Researcher: The target is an Asp23/Gls24 family envelope stress response protein from Nocardia: MTSTVSAIAPPTAPPPVPAAEIDADSVRQVVIDAAREITGVARDVSAQAKLSRGTATLSLRLPIHYPMPIWQVTTVCRDHVLRRMRERVGIPVRRLTIDVAGLPRGVR

The starting antibody Fv, numbered sequentially along each chain, is: VH: EVQLLESGGGLVQPGGSLRLSCAASGFTFSDYTMSWVRQAPGKGLEWVSAIFWDDDDTYYADSVKGRFTISRDNSKNTLYLQMNSLRAEDTAVYYCVKVIEVGGRPYGWALDSWGRGTTVTVSS VL: QSVLTQPPSVSEAPGQRVTIACSGSSSDSGLFNVSWYQQLPGKAPTLLIYYGNKRPSGVSDRFSGSKSGTSASLAISGLQSEDEADYYCAALEFLGLRWVFGGGTKVTVL

Predicted starting complex, target first:
């Protein structure tokens, strides 16, 4: 059985973050919002961002609803987070670490 | 004027080691990411490694990961490439490259200034 | 792993325009900040175009770049014999910050 994991994107892509507003907090929010667009990701997403002259280092705690396929959700999420970073921030990513957080059964 | 002068190339047997050096002048060395790019005889360019300006991060092509170590000494304005477990396919001209940040959005990166290269030959 | 594809060679008569394509095929993190390098025979490469379309100081305006998604092109107008060289596109991987070079394109002036 193949579960369809995809981004539930808004009808139009979110606008780029204004250049004057690019900081660790705004990048963190871009990552969180992107992860929340993925089928099977729960609302309690958290992230950290560190900016170092033109680059970002990202970490993401990704709560995934049971029984979604963890590997597939994580893979789609990674790609989508990077896509949103490219579109909205334009700063390349040194590392993106995803820590998968398990959730109890009963959430669909 | 930016100058990048590579040295340390030579003939070495497979399994051997070499250390390449690149003496830099004409810019504030510690402010720039530096890179090594190589070119095998008759072949195209291949990125090898980079070391970011903050020295905490180094990056390697899959073909050299685990065998090559990039490093820098900002007090001597010198970039290094330690090459261990050399193979015939490592035979190439090795170029020292200054990476420039252009700023803006998206943030721009270019391989701005290139040395003349130093030749490494790995042969029995 | 990301790949950049270039035609192996292009040729045109002097004074004409030649265009070199550089195509990415990555389905993962993508590539950005395409740059172009000229390598004259026996010489080290030099930076020709960055950001996909900008020229460093000292580079002739006969060289121009364009970009669209994961594709880029270099155009040389008013082709001259001194333009005979190998041309490489390169891009930075958005994740992991590795440079990727195209295979190179030999330009011949007929």
């Amino acid at each position: 059985m193949t579960s369809t994991v995809s981004a539930i994107a808004p009808p139009t892509a979110p606008p780029p973050v204004p250049a004057a507003e690019i900081d660790a907090d705004s990048v963190r929010q871009v990552v969180i919002d992107a992860a929340r667009e993925i089928t099977g990701v729960a609302r309690d997403v958290s992230a950290q961002a560190k900016l170092s002259r033109g680059t970002a280092t990202l970490s993401l705690r990704l709560p995934i609803h049971y029984p979604m396929p963890i590997w597939q959700v994580t893979t789609v999420c990674r790609d989508h987070v990077l896509r949103r970073m490219r579109e909205r921030v334009g700063i390349p990513v040194r590392r993106l670490t995803i820590d998968v957080a398990g959730l109890p059964r009963g959430v669909r | 004027e930016v100058q990048l002068l590579e040295s340390g190339g030579g003939l070495v047997q497979p399994g051997g080691s070499l250390r390449l050096s690149c003496a830099a002048s004409g810019f504030t060395f510690s402010d720039y990411t530096m890179s090594w790019v190589r070119q095998a005889p008759g072949k195209g360019l291949e990125w090898v490694s980079a070391i970011f300006w903050d020295d905490d991060d180094t990056y390697y092509a899959d073909s050299v990961k685990g065998r090559f170590t990039i490093s820098r000494d900002n007090s001597k304005n010198t970039l290094y490439l330690q090459m261990n477990s050399l193979r015939a396919e490592d035979t190439a001209v090795y170029y020292c490259v200054k990476v420039i940040e252009v700023g803006g959005r998206p943030y721009g990166w270019a391989l701005d200034s290139w040395g003349r290269g130093t030749t490494v030959t790995v042969s029995s | 792993q990301s790949v950049l594809t270039q035609p192996p060679s292009v040729s045109e008569a002097p004074g004409q325009r030649v265009t070199i394509a550089c195509s990415g095929s990555s389905s993962d993190s993508g590539l950005f900040n395409v740059s172009w390098y000229q390598q004259l025979p026996g010489k080290a490469p030099t930076l020709l175009i960055y950001y996909g379309n900008k020229r460093p100081s000292g580079v002739s305006d006969r060289f121009s770049g364009s970009k669209s998604g994961t594709s880029a092109s270099l155009a040389i107008s008013g082709l001259q014999s001194e333009d005979e060289a190998d041309y490489y596109c390169a891009a930075l991987e958005f994740l992991g910050l590795r440079w990727v070079f195209g295979g190179g394109t030999k330009v011949t002036v007929l």

Modeller: All structures here are computed, and the binding effects are predicted from them rather than measured.

Researcher: Light-chain F32 in CDR-L1 rests against target P92. Is predicted binding weaker or stronger with F32->W?

Modeller: Neither, so the starting design remains the current lead. Tryptophan lies against target R86 instead, apparently trading one contact for a comparable one.

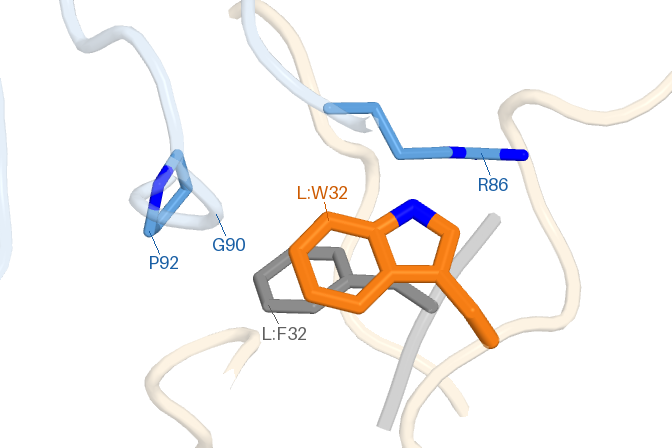
Light-chain F32->W beside target R86, G90 and P92, with the old side chain gray, the new one orange and target residues blue. The close-ups each come from a single predicted structure, whose polar contacts are dashed; the text goes by what most predictions agree on, which may be fewer bonds.

Researcher: Does light-chain F32->L, at that same contact with target P92, help or harm predicted binding?

Modeller: It harms it. Leucine finds no stable contact, and light-chain L95 and L97 lose their packing on target R95 and V93, respectively. A large aromatic ring may be needed to reach the target here.

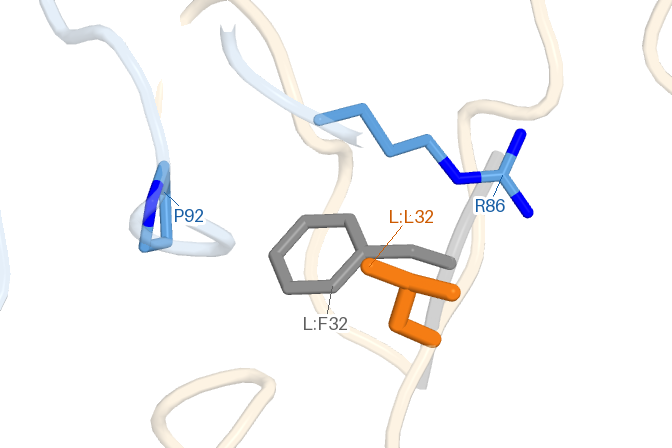
Light-chain F32->L with target R86 and P92.

Researcher: Light-chain L97 in CDR-L3 touches target P92, V93 and R94. Is L97->E enhancing, neutral or detrimental for modelled affinity?

Modeller: Detrimental. Glutamate touches only target R94, without forming a salt bridge. Its charge probably suits the nonpolar proline and valine poorly.

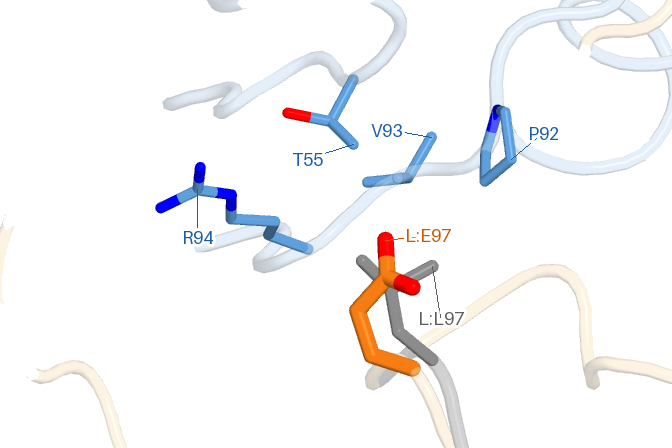
Light-chain L97->E with target T55, P92, V93 and R94.

Researcher: Light-chain G96 shares a backbone-to-backbone hydrogen bond with target V93. Is the G96->D mutant expected to bind more weakly or more strongly?

Modeller: More weakly. That bond disappears, as does the one between light-chain F94 and target V93, although heavy-chain Y59 gains one to the backbone of target R94. Glycine likely lets the loop lie close enough to pair backbones.

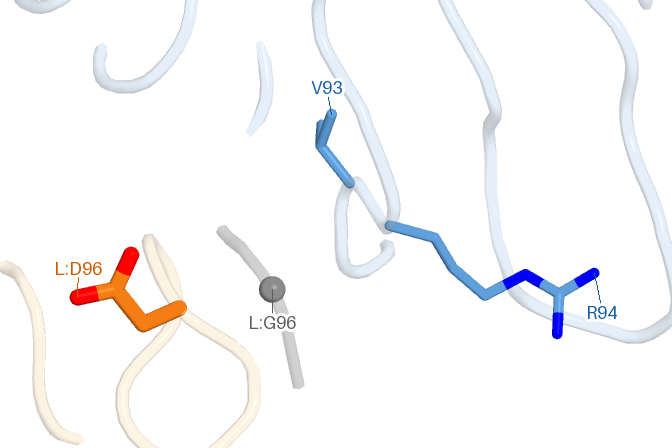
Light-chain G96->D with target V93 and R94.

Researcher: Heavy-chain Y107 in CDR-H3 sits against target G54 and pairs backbones with target G90. Tell me plainly whether Y107->D helps or harms in the prediction.

Modeller: It harms. Aspartate holds neither contact, and the salt bridge from heavy-chain D54 to target R94 breaks too. Heavy-chain P106 settles against target G54 and P92, but seemingly cannot replace the aromatic ring.

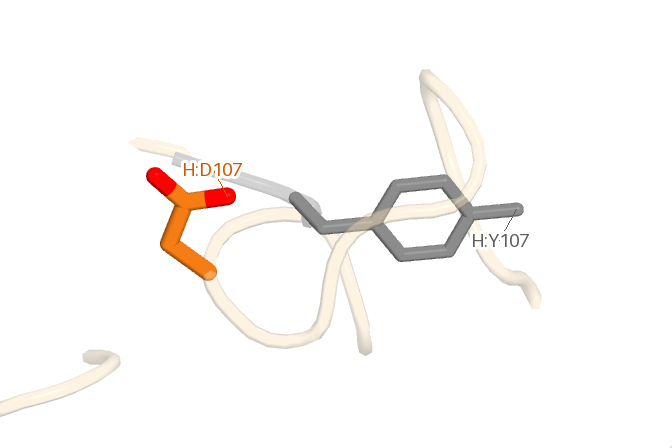
Heavy-chain Y107->D, with the old binder overlaid on the new pose and no target residue near enough to draw.

Researcher: The backbone of heavy-chain D31 in CDR-H1 hydrogen-bonds to target R53. How would you classify the predicted effect of D31->Y?

Modeller: Strongly detrimental. The bond survives, while light-chain F32 loses contact with target P92. Removing a negative charge near arginine may matter, but the contacts do not explain so large a drop.

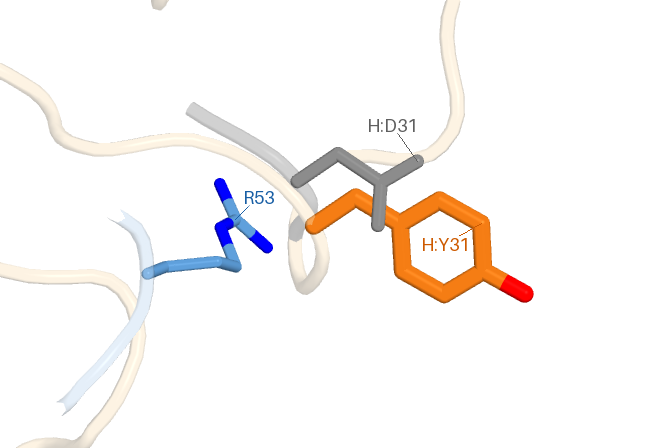
Heavy-chain D31->Y with target R53.

Researcher: Light-chain L95 in CDR-L3 nestles against target L82, V93 and R95. Weaker or stronger with L95->V?

Modeller: Predicted weaker. Valine keeps only target L82, and light-chain L97 loses target V93. The shorter side chain probably cannot span this patch.

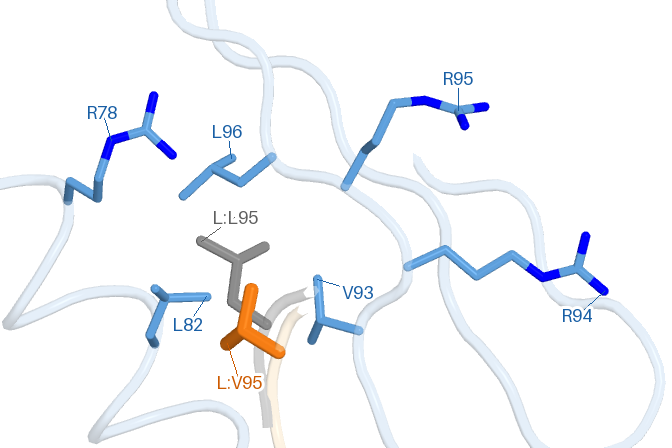
Light-chain L95->V with target residues including L82, V93 and R95.

Researcher: Light-chain G30 in CDR-L1 only grazes target R86. Does G30->W help or harm?

Modeller: It greatly harms computed binding. Tryptophan also just brushes target R86, and light-chain L97 loses target V93. Those small changes leave the result largely unexplained, though the loop may need glycine's flexibility.

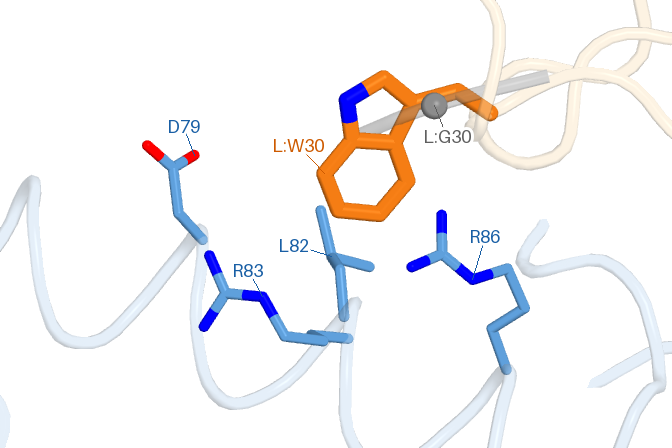
Light-chain G30->W with target D79, L82, R83 and R86.

Researcher: Back to light-chain L95, against target L82, V93 and R95. Is L95->R enhancing, neutral or detrimental?

Modeller: Detrimental to predicted affinity. The arginine ends up near target R83, and light-chain F94 and G96 lose their backbone bonds to target V93. Repulsion between the positive charges plausibly displaces the loop.

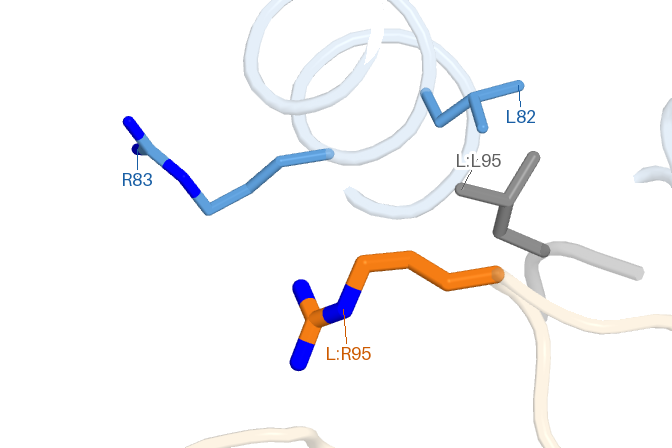
Light-chain L95->R with target L82 and R83, the old binder overlaid on the new pose.

Researcher: Heavy-chain W109 in CDR-H3 leans on target T55. Is modelled binding weaker or stronger with W109->S?

Modeller: Weaker. Serine makes no lasting contact, heavy-chain E101 loses its salt bridge to target R53, and heavy-chain P106 leaves target G90. The bulky ring may brace the whole loop.

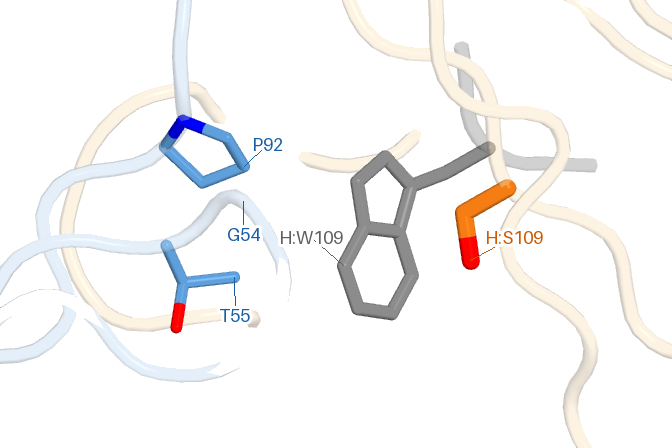
Heavy-chain W109->S with target G54, T55 and P92.

Researcher: The current lead is still the starting design, with light-chain L95 touching target L82, V93 and R95. Does L95->Y help or harm?

Modeller: It helps predicted binding, and this mutant becomes the current lead. Tyrosine keeps those contacts and adds target L96, while light-chain F94 gains target G90. A large, uncharged ring seems to provide the reach valine lacks without arginine's repulsion.

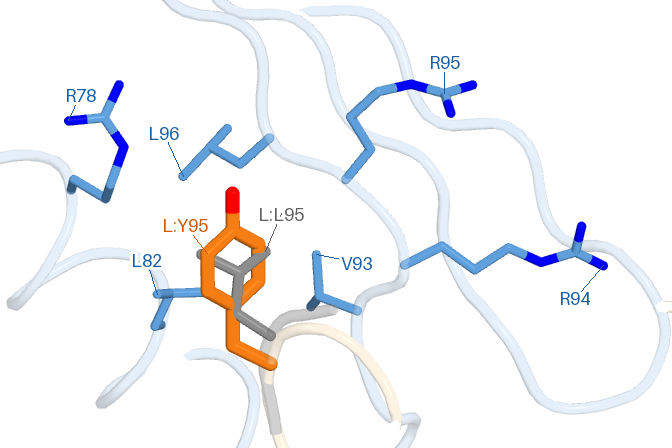
Light-chain L95->Y with target residues including L82, V93, R95 and L96.

Researcher: In this lead, light-chain F94 contacts target M85, R86, G90, I91 and P92, and pairs backbones with target V93. How would you classify F94->L?

Modeller: Strongly detrimental in the prediction. The mutant cannot be placed on the target with confidence, so there are no reliable contacts to explain why.

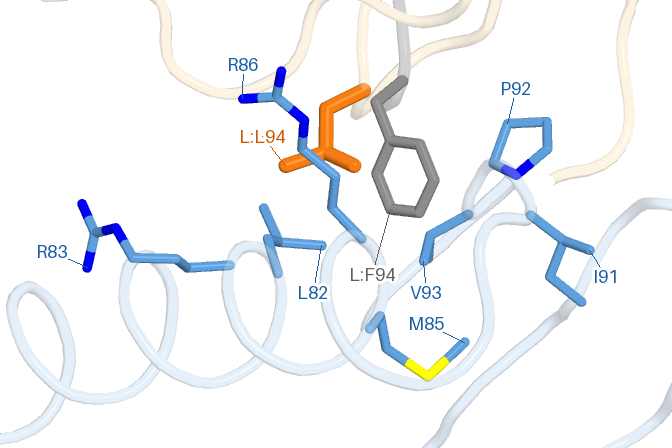
Light-chain F94->L with target residues including M85, R86, I91 and P92.

Researcher: Heavy-chain D54 in CDR-H2 forms a salt bridge with target R94. Weaker or stronger with D54->N?

Modeller: Predicted weaker than the current lead. Asparagine is similar in size but keeps no steady contact, which suggests that the charge is what matters.

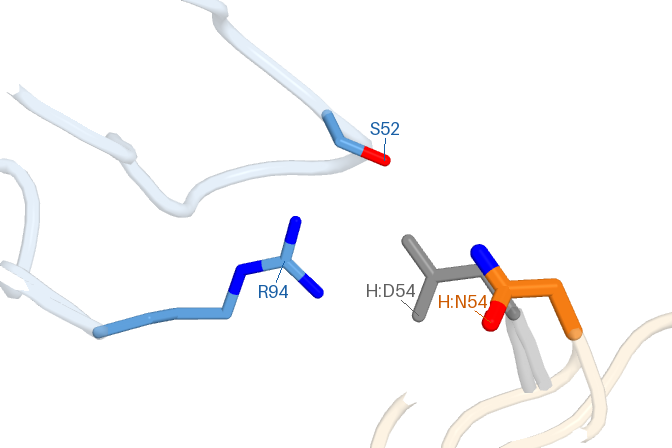
Heavy-chain D54->N with target S52 and R94.

Researcher: Light-chain F94 still lies against target M85, R86 and G90 through P92. Does F94->I help or harm?

Modeller: It helps predicted binding, making this mutant the current lead. Isoleucine contacts target L82, M85 and R86 and keeps the backbone bond to target V93. Heavy-chain Y59 gains a bond to the backbone of target R94, heavy-chain R105 switches its bonds from the backbone of target V17 and V89 to A19 and I22, and heavy-chain P106 leaves target G90. Since leucine is the same size and fares badly, shape probably decides: branching next to the backbone may fit the target helix better.

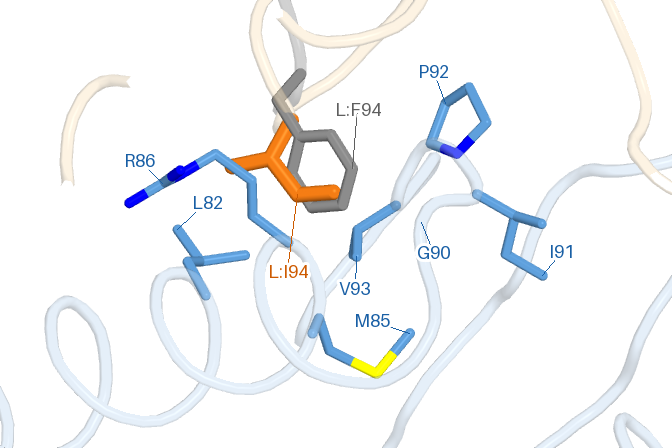
Light-chain F94->I with target residues including L82, M85, R86 and V93.

Researcher: Which design is best overall?

Modeller: The one carrying light-chain L95->Y and F94->I. It is predicted to bind far better than the starting design, with moderate confidence in its interface, where light-chain Y95 now touches only target V93. Its sequence is: VH: EVQLLESGGGLVQPGGSLRLSCAASGFTFSDYTMSWVRQAPGKGLEWVSAIFWDDDDTYYADSVKGRFTISRDNSKNTLYLQMNSLRAEDTAVYYCVKVIEVGGRPYGWALDSWGRGTTVTVSS VL: QSVLTQPPSVSEAPGQRVTIACSGSSSDSGLFNVSWYQQLPGKAPTLLIYYGNKRPSGVSDRFSGSKSGTSASLAISGLQSEDEADYYCAALEIYGLRWVFGGGTKVTVL

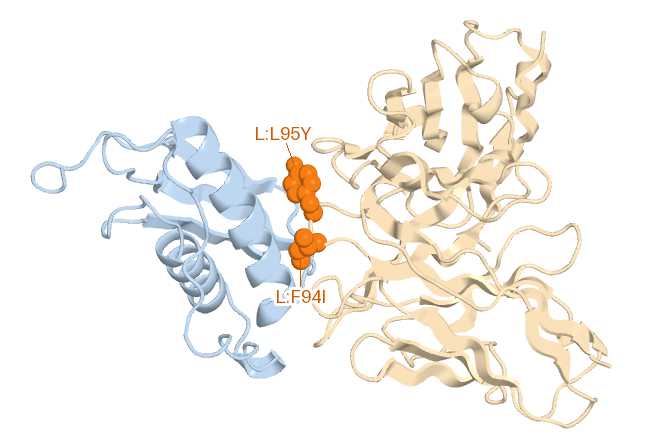
The whole final complex, with the target pale blue, the binder pale orange and the edited light-chain I94 and Y95 as orange spheres.

Researcher: What does this target want from a binder?

Modeller: The predictions favor a light-chain CDR-L3 that pairs backbones with target V93 and covers the nearby nonpolar surface: isoleucine at 94, tyrosine at 95, glycine at 96 and leucine at 97. They also favor aromatic rings at light-chain 32 and heavy-chain 107 and 109. Acidic side chains meet the target's arginines, with heavy-chain D54 facing target R94. Heavy-chain D57 bridges to target R94 and R95, and heavy-chain E101 to target R53, though no edit tests those two.

The predictions argue against acids at light-chain 96 or 97, arginine or valine at light-chain 95, leucine at light-chain 94, neutralizing heavy-chain D54, and bulky rings in place of light-chain G30 or heavy-chain D31.